Biochemist: The target is a NIPSNAP domain-containing protein from Actinomycetes: MLAELRTYTLTADGREPMLRQFEEVSRPIFADIGIVVHGPWLRSLKKGEVFVYVAEFDSPDDRDAKWAAFREHPDWVQAQAREAASGSPGPIAAMETVELSR

The starting binder is a nanobody: EVQLVESGGRLVRTGGSLRLSCAASGDINSRYVIGWFRQAPGKEREVVAEISLSSDRTWHADFVKGRFTISRDNAKNTVYLQMNSLKPEDTAVYYCAAIGTEGGYPQGVHWGQGTQVTVSS

Folding the sequences together gives this model.
């Protein structure tokens, strides 16, 4: 069993847009592909808010295959194209992923 | 960085066929998804088809299914859109775009300049 801790530093006012994107776009895709996700959680820091979730995978190969499926998912592709066309900077200022294993 | 150049757009008659090309260059890799999009005057840009550079899996929008086929030349970084049974409502500027992700996190979209397709009655 393999997990990824995904940590996103949000822009000012990024909380609501990030939650909306996660619940309306990302979570349905996770369910469709079969990515097991825990969270999300928010943490308030002096520097700003941090959005966190954990994704589980059976193996490194399973993770790579499922993230590839996520990247090519038509709902994801369309959402990214709409954001880019709008000129919106989006809710995420920075991100970090950390692999966790036993 | 990543550059995309579309070509092949022109005027064709209803029922005709046309093949668009998207030449990709620069720092492109197998983590990108390449999509064809279109935008008609006064309408929002919409995704037409896509292909994963890592798996070669494709997807086509319902409104073009059976008529349009996305493909690529693995020896060259060129993605094609074969358009058959063209209708006047297919008239639009067609764009290719490269959509990169880092470990599932979406990163920016790189657009080409577009190529005009006009389908006459």
């Amino acid at each position: 069993m393999l997990a990824e801790l995904r940590t996103y530093t949000l822009t000012a006012d990024g909380r609501e847009p990030m939650l909306r994107q996660f619940e309306e776009v990302s979570r349905p895709i996770f369910a469709d592909i079969g990515i097991v996700v825990h969270g999300p959680w928010l943490r308030s820091l002096k520097k700003g808010e941090v959005f966190v979730y954990v994704a589980e995978f059976d193996s490194p190969d399973d993770r790579d295959a499922k993230w590839a499926a996520f990247r090519e998912h038509p709902d994801w592709v369309q959402a990214q194209a709409r954001e880019a066309a709008s000129g919106s900077p989006g809710p995420i200022a920075a991100m970090e992923t950390v692999e966790l294993s036993r | 960085e990543v550059q995309l150049v579309e070509s092949g757009g022109r005027l064709v008659r209803t029922g005709g066929s046309l093949r668009l090309s998207c030449a990709a260059s620069g720092d492109i890799n197998s983590r990108y998804v390449i999509g064809w999009f279109r935008q008609a005057p006064g309408k929002e840009r919409e995704v037409v088809a896509e292909i994963s550079l890592s798996s070669d899996r494709t997807w086509h929008a319902d409104f073009v299914k059976g008529r349009f086929t996305i493909s690529r030349d693995n020896a060259k970084n060129t993605v094609y859109l074969q358009m058959n049974s063209l209708k006047p409502e297919d008239t639009a500027v067609y764009y290719c775009a490269a959509i990169g992700t880092e470990g599932g996190y979406p990163q920016g979209v790189h657009w080409g300049q577009g190529t005009q397709v006009t389908v006459s009655s």

Where do they meet?

Structural biologist: The complexes are modelled and the outcomes predicted from them, so nothing here is measured. Numbering runs sequentially along each chain, without an antibody scheme. The binder's CDR1 and CDR2 face target R71 and E72, and its framework lies along the target helix bearing Q78 and A81. CDR3 reaches toward target strand residues R6, Y8 and M95.

Biochemist: The start is our working design. Rate E50D+S52H: helps, hurts, or neutral?

Structural biologist: It is predicted to hurt, so we leave it. In CDR2, E50 rests against target V77 and S52 hydrogen-bonds to target E72. Aspartate has less reach and histidine needs more room, but the candidate has no reliable pose, and neither swap can be singled out.

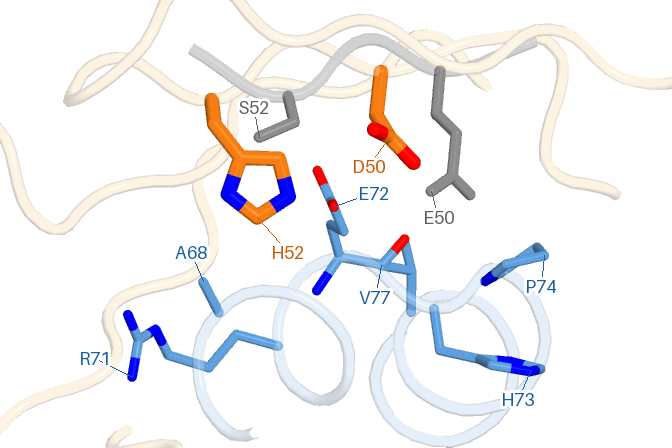
E50D+S52H near target E72 and V77, with old side chains gray, new ones orange and target residues blue. The close-ups each come from a single predicted structure, whose polar contacts are dashed; the discussion ignores those that don't recur across predictions.

Biochemist: Tell me whether the R31E candidate gains or loses affinity.

Structural biologist: Neither; predicted affinity is about unchanged, and R31 stays. The CDR1 swap removes a positive charge near target R71, but the glutamate only grazes that arginine. A new salt bridge from binder E44 to target R82 brings no evident net benefit.

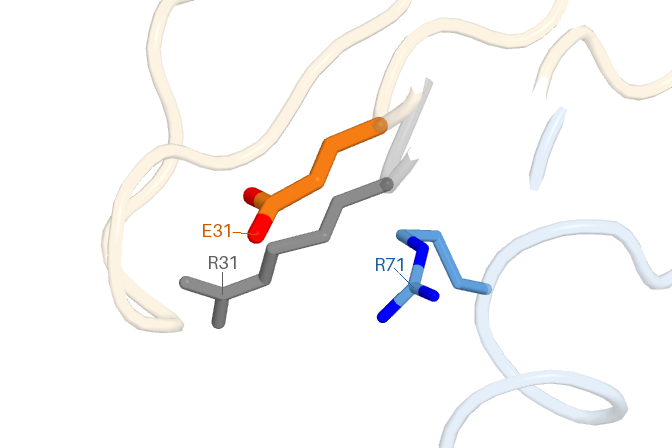
R31E beside target R71.

Biochemist: True or false: P106L would cost some binding.

Structural biologist: False; predicted binding is retained. In CDR3, proline just brushes target Q80, whereas leucine lies against target E83 and P89, and binder Y105 adds target Q21. The extra contact gives no advantage, so P106 stays.

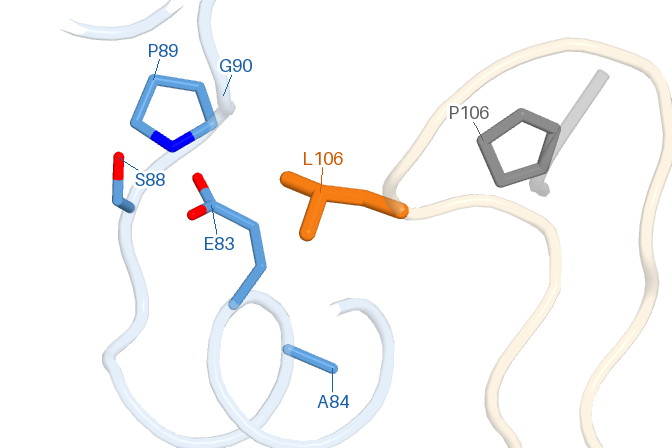
P106L near target E83 and P89, with the old binder laid onto the new pose.

Biochemist: Is binding worse or better with R57K+P106L?

Structural biologist: Neither, by prediction, and we keep neither swap. Lysine preserves the charge that CDR2's R57 uses in a salt bridge with target E72. The pose is too uncertain to say whether that bridge survives or where the leucine sits.

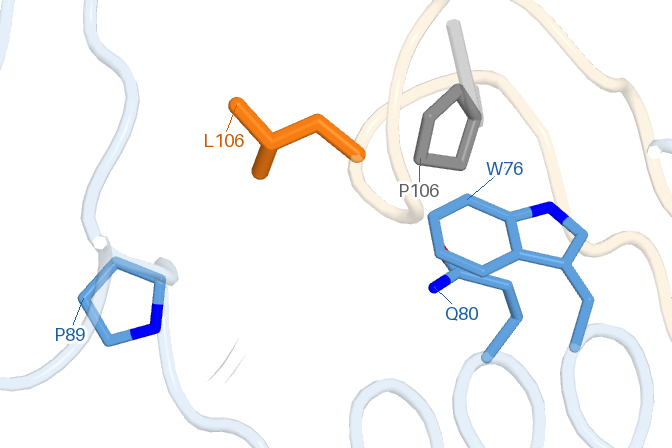
P106L near target W76, Q80 and P89, with the candidate laid onto the earlier pose.

Biochemist: Were the binder to carry W59I, how would it fare against the working design?

Structural biologist: Likely on par, so W59 stays. This CDR2 tryptophan leans on target P74, and the isoleucine cannot be placed with confidence. The tie suggests the large ring contributes little.

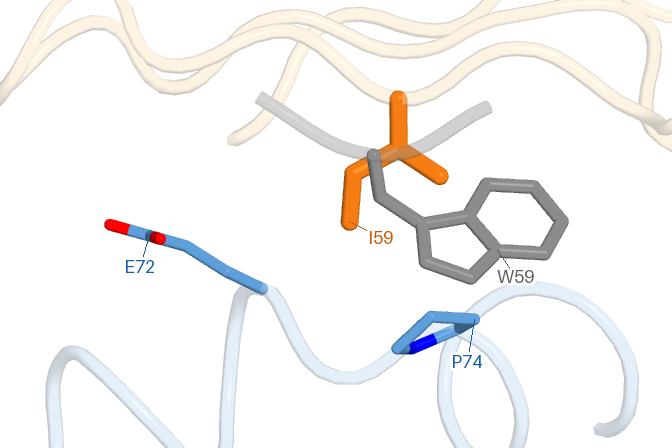
W59I beside target E72 and P74.

Biochemist: Should I expect Y105G to boost binding?

Structural biologist: No, expect no change, and the working design stands. CDR3's Y105 touches target Y8, I92 and M95. Glycine removes the side chain and leaves the pose uncertain, yet does about as well, so tyrosine may gain little from those contacts.

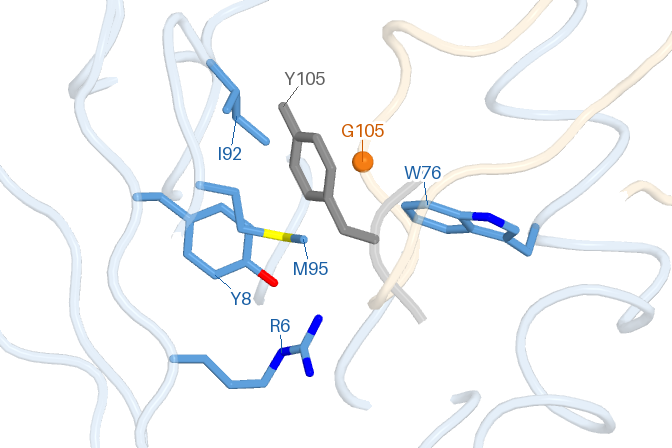
Y105G near target Y8, I92 and M95.

Biochemist: Rate V33I: helps, hurts, or neutral?

Structural biologist: Neutral in the prediction, so V33 stays. This CDR1 valine sits against target E72, while isoleucine only skims target R71. The added carbon apparently finds nothing useful to fill.

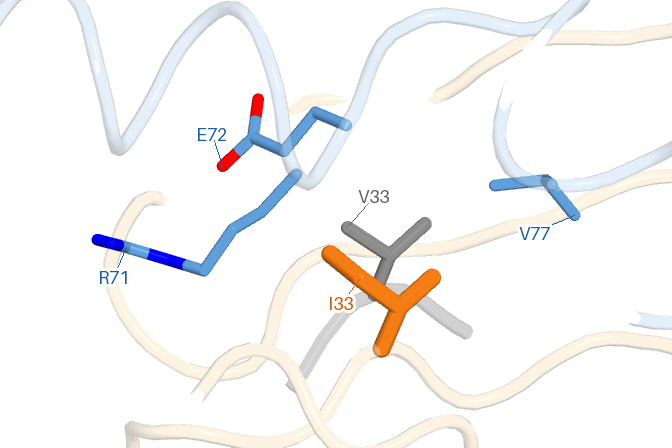
V33I near target R71, E72 and V77.

Biochemist: Does S54G+Y105V gain or lose affinity?

Structural biologist: It gains predicted affinity and becomes the working design. Binder V105 keeps target Y8 and I92 and trades M95 for M18, suggesting that a compact side chain settles well into this hydrophobic patch. The pose shifts: binder F37 gains target A85, T101 gains target W76, and W59 leaves target P74. CDR2 position 54 makes no lasting contact before or after, but glycine could alter the loop, so the credit belongs to the pair.

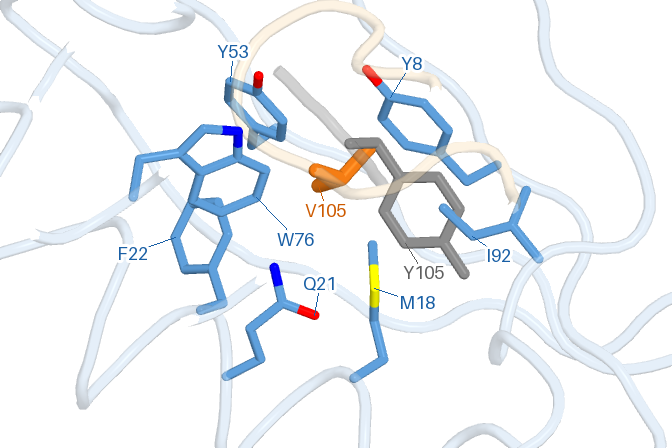
Y105V among target Y8, M18 and I92, with the old binder laid onto the new pose.

Biochemist: True or false: T101F would cost some binding.

Structural biologist: False; modelled binding improves, and we carry it forward. CDR3's T101 contacts target F70, R71 and W76, with a hydrogen bond to W76. Phenylalanine gives up that bond, keeps the packing and adds target W67. These aromatic surroundings plausibly favor a nonpolar side chain.

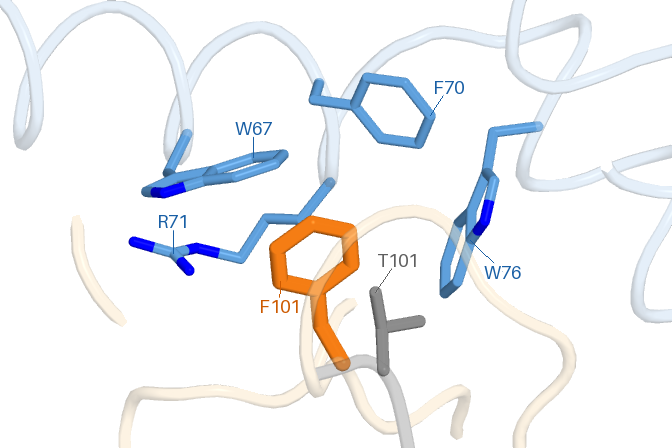
T101F among target W67, F70, R71 and W76.

Biochemist: Is binding worse or better with F101D+Q107Y?

Structural biologist: Far worse, as computed, so both are dropped. Binder D101 loses the aromatic contacts and hardly reaches target R71. Also in CDR3, Y107 trades a backbone hydrogen bond with target Q80 for packing against target E83, G90 and P91. The pose moves, and binder E102 loses backbone bonds to target R6 and Y8. Burying a charge among aromatics is probably costly, though either swap could be responsible.

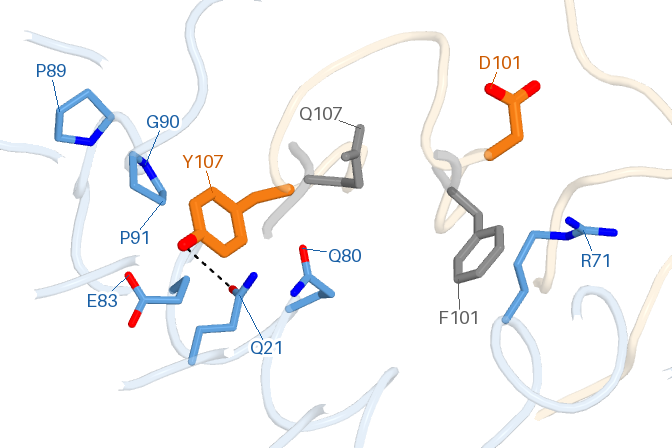
F101D+Q107Y with target R71, Q80, E83 and P91.

Biochemist: Were the binder to carry F101V, how would it fare?

Structural biologist: Likely better than the working design, which it replaces. Valine gives up target W67 and F70 but keeps R71 and W76, adding a backbone hydrogen bond to W76. Binder S30 also gains a backbone bond to target R71. I infer that a smaller nonpolar residue lets the backbone seat more closely.

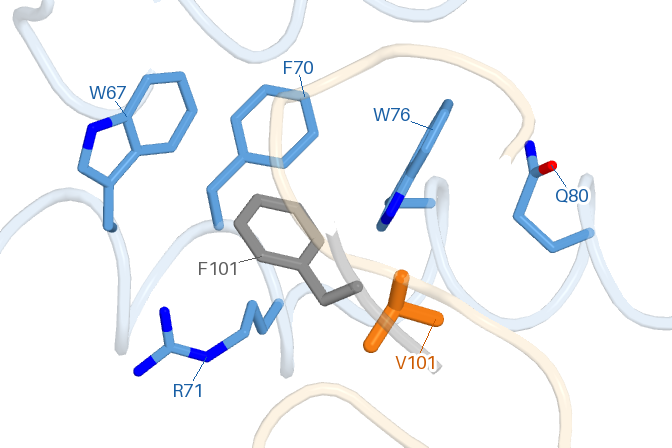
F101V among target W67, F70, R71 and W76.

Biochemist: Should I expect S30D+R31S to boost binding?

Structural biologist: No, expect a steep decline; we keep neither. An acid near target R71 sounds attractive, but CDR1's D30 makes no stable contact, and the backbone bond from S30 disappears. Binder position 31 only grazes that arginine either way. The lost bond may matter, though the swaps are not separated.

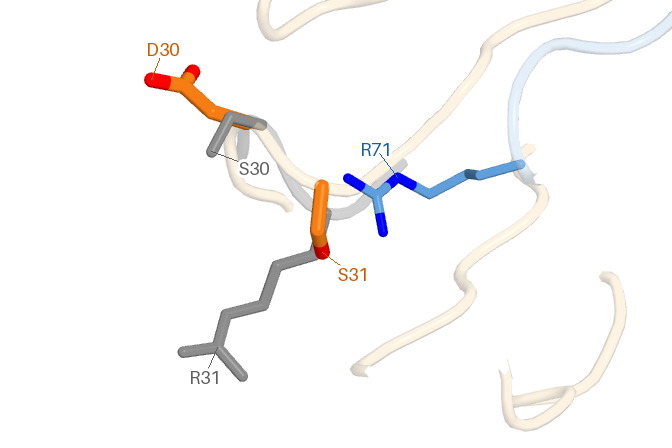
S30D+R31S beside target R71, with the old binder laid onto the new pose.

Biochemist: Rate V101S+P106I: helps, hurts, or neutral?

Structural biologist: It hurts badly in the prediction and is set aside. Binder V101 lies against target R71 and W76, and P106 now rests on target Q21 and P91. Serine offers less nonpolar surface and isoleucine removes proline's backbone constraint, but without a trustworthy pose these remain possible causes.

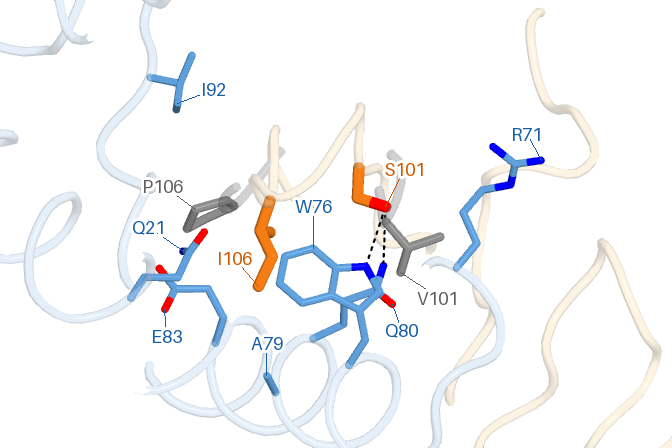
V101S+P106I near target Q21, R71 and W76.

Biochemist: Tell me whether G104P gains or loses affinity.

Structural biologist: It loses a great deal of predicted affinity, so G104 stays. Proline keeps this CDR3 position's backbone bond to target S26 and adds packing against target F30, Y53, W67 and F70. However, binder S30 and V101 lose their hold on target R71, and E102 loses its salt bridge to target R6. Filling that space seems to displace the neighbors.

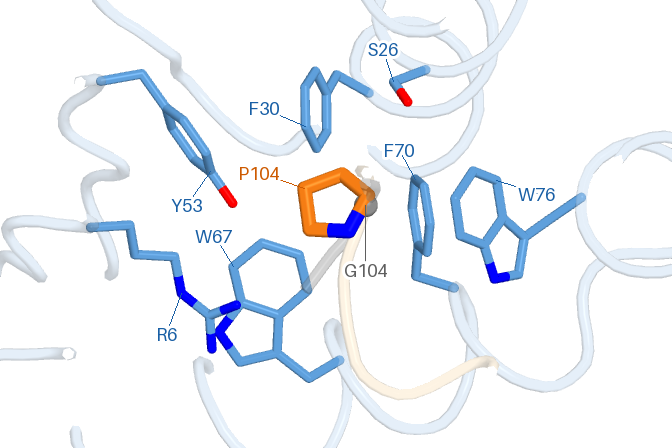
G104P among target S26, F30, Y53, W67 and F70.

Biochemist: True or false: E102G+V109I would cost some binding.

Structural biologist: True; the predicted loss is large, and both are dropped. Glycine removes the CDR3 charge that pairs with target R6, while isoleucine enlarges the side chain facing target A84. Either could matter, and there is no dependable pose to help decide.

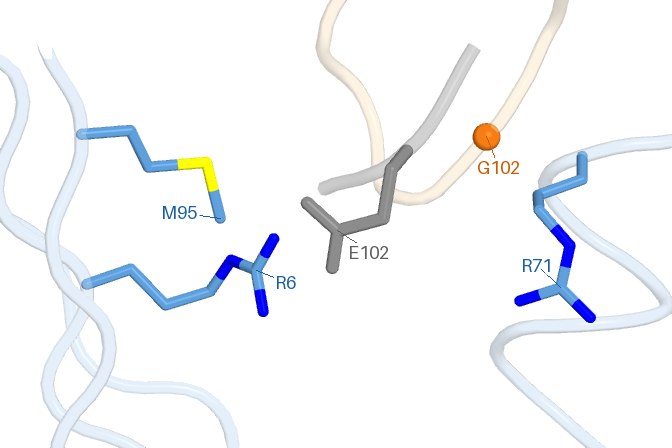
E102G near target R6, R71 and M95.

Biochemist: Is binding worse or better with P106I alone?

Structural biologist: Far worse in the model, so P106 stays. Isoleucine cannot be placed reliably, but the result shows that the V101S+P106I loss need not come from serine. Leucine is tolerated in the starting design, where P106 hardly meets the target. Proline may matter more now that it fits against target Q21 and P91, or isoleucine's branching near the backbone may suit the loop poorly.

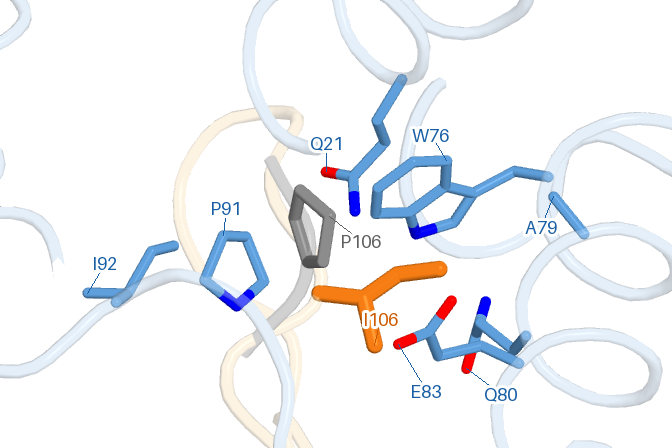
P106I near target Q21, Q80 and P91.

Biochemist: How would a binder carrying S55E fare?

Structural biologist: Likely far worse than the working design, which stands. CDR2's S55 hydrogen-bonds to target E72 through both backbone and side chain. Glutamate replaces those bonds with a nearby like charge, so repulsion is a reasonable explanation. Binder S30 also loses its bond to target R71.

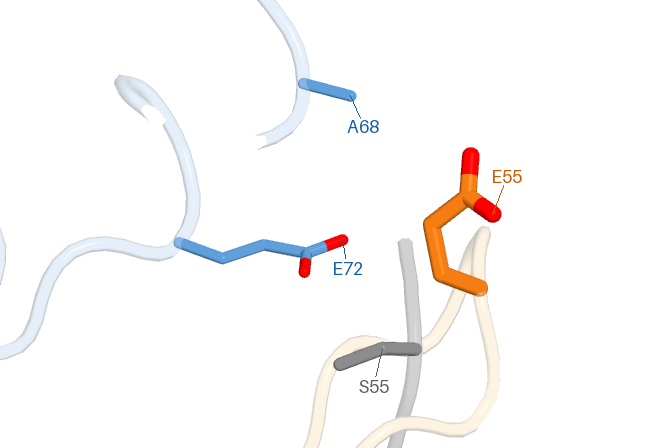
S55E beside target A68 and E72.

Biochemist: Should I expect S52T to boost binding?

Structural biologist: Yes, a boost is predicted, and we adopt it. Threonine keeps serine's hydrogen bond and packing with target E72, and binder G54 gains a backbone bond to the same glutamate. The added methyl may steady CDR2 around that charge while preserving the hydroxyl.

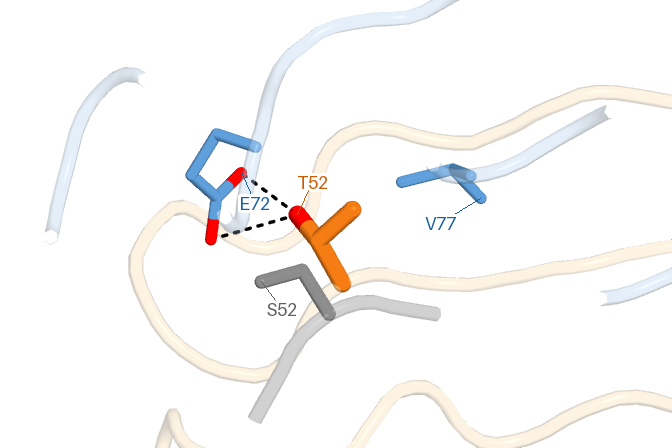
S52T beside target E72 and V77.

Biochemist: Rate V105Y: helps, hurts, or neutral?

Structural biologist: It is predicted to hurt severely, so V105 stays. Valine nestles among target Y8, M18, F22 and I92, whereas tyrosine lies against target I92, A94 and M95. Backbone bonds from binder S30, G103 and G104 to target R71, Y53 and S26, respectively, all vanish. This reversal isolates valine's value in the working design. Tyrosine seems too large for the patch, and glycine, its earlier equal, presumably leaves it empty.

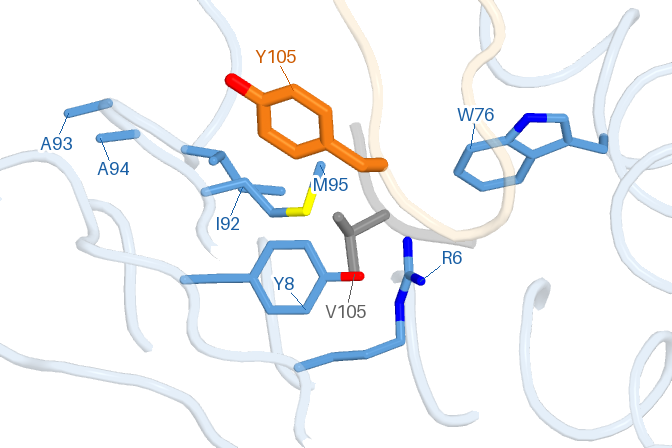
V105Y near target Y8, I92, A94 and M95.

Biochemist: Which design comes out best overall?

Structural biologist: The one carrying S52T+S54G+T101V+Y105V, which is predicted to bind far better than the start and has a confidently modelled interface. Its sequence is: EVQLVESGGRLVRTGGSLRLSCAASGDINSRYVIGWFRQAPGKEREVVAEITLGSDRTWHADFVKGRFTISRDNAKNTVYLQMNSLKPEDTAVYYCAAIGVEGGVPQGVHWGQGTQVTVSS

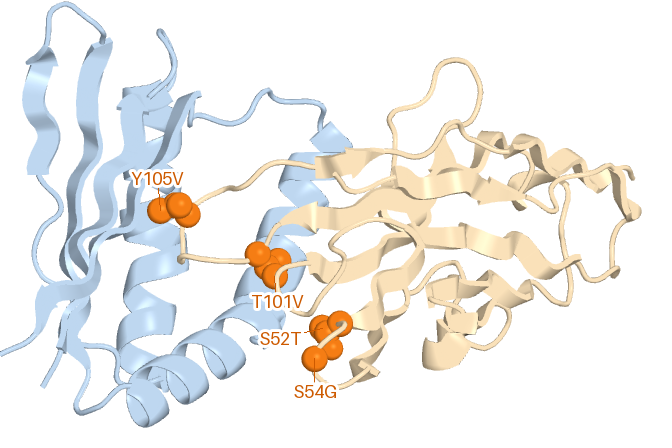
The final complex, with the target pale blue, the binder pale orange and side chains that differ from the start as orange spheres.

Biochemist: So what does this target want from a binder?

Structural biologist: The predictions favor compact nonpolar side chains in CDR3: V101 against target R71, W76 and Q80, and V105 among target Y8, M18, F22 and I92. They favor keeping the surrounding loop, where G103 and G104 make backbone bonds to target Y53 and S26, and P106 meets target Q21 and P91.

In CDR2, they favor small, uncharged hydrogen-bond donors around target E72, supplied by T52, S55 and the backbone of G54. Binder S30 adds a backbone bond to target R71, while framework F37, V47 and W111 cover the target's helical face at A81, A84 and A85.

In this pose, they argue against an acid at binder position 55, proline at 104, tyrosine at 105 and isoleucine at 106. Acids at 30 or 101 and removal of E102 are also suspect, though seen only in paired swaps. Extra bulk looks unhelpful when it costs the neighboring backbone bonds.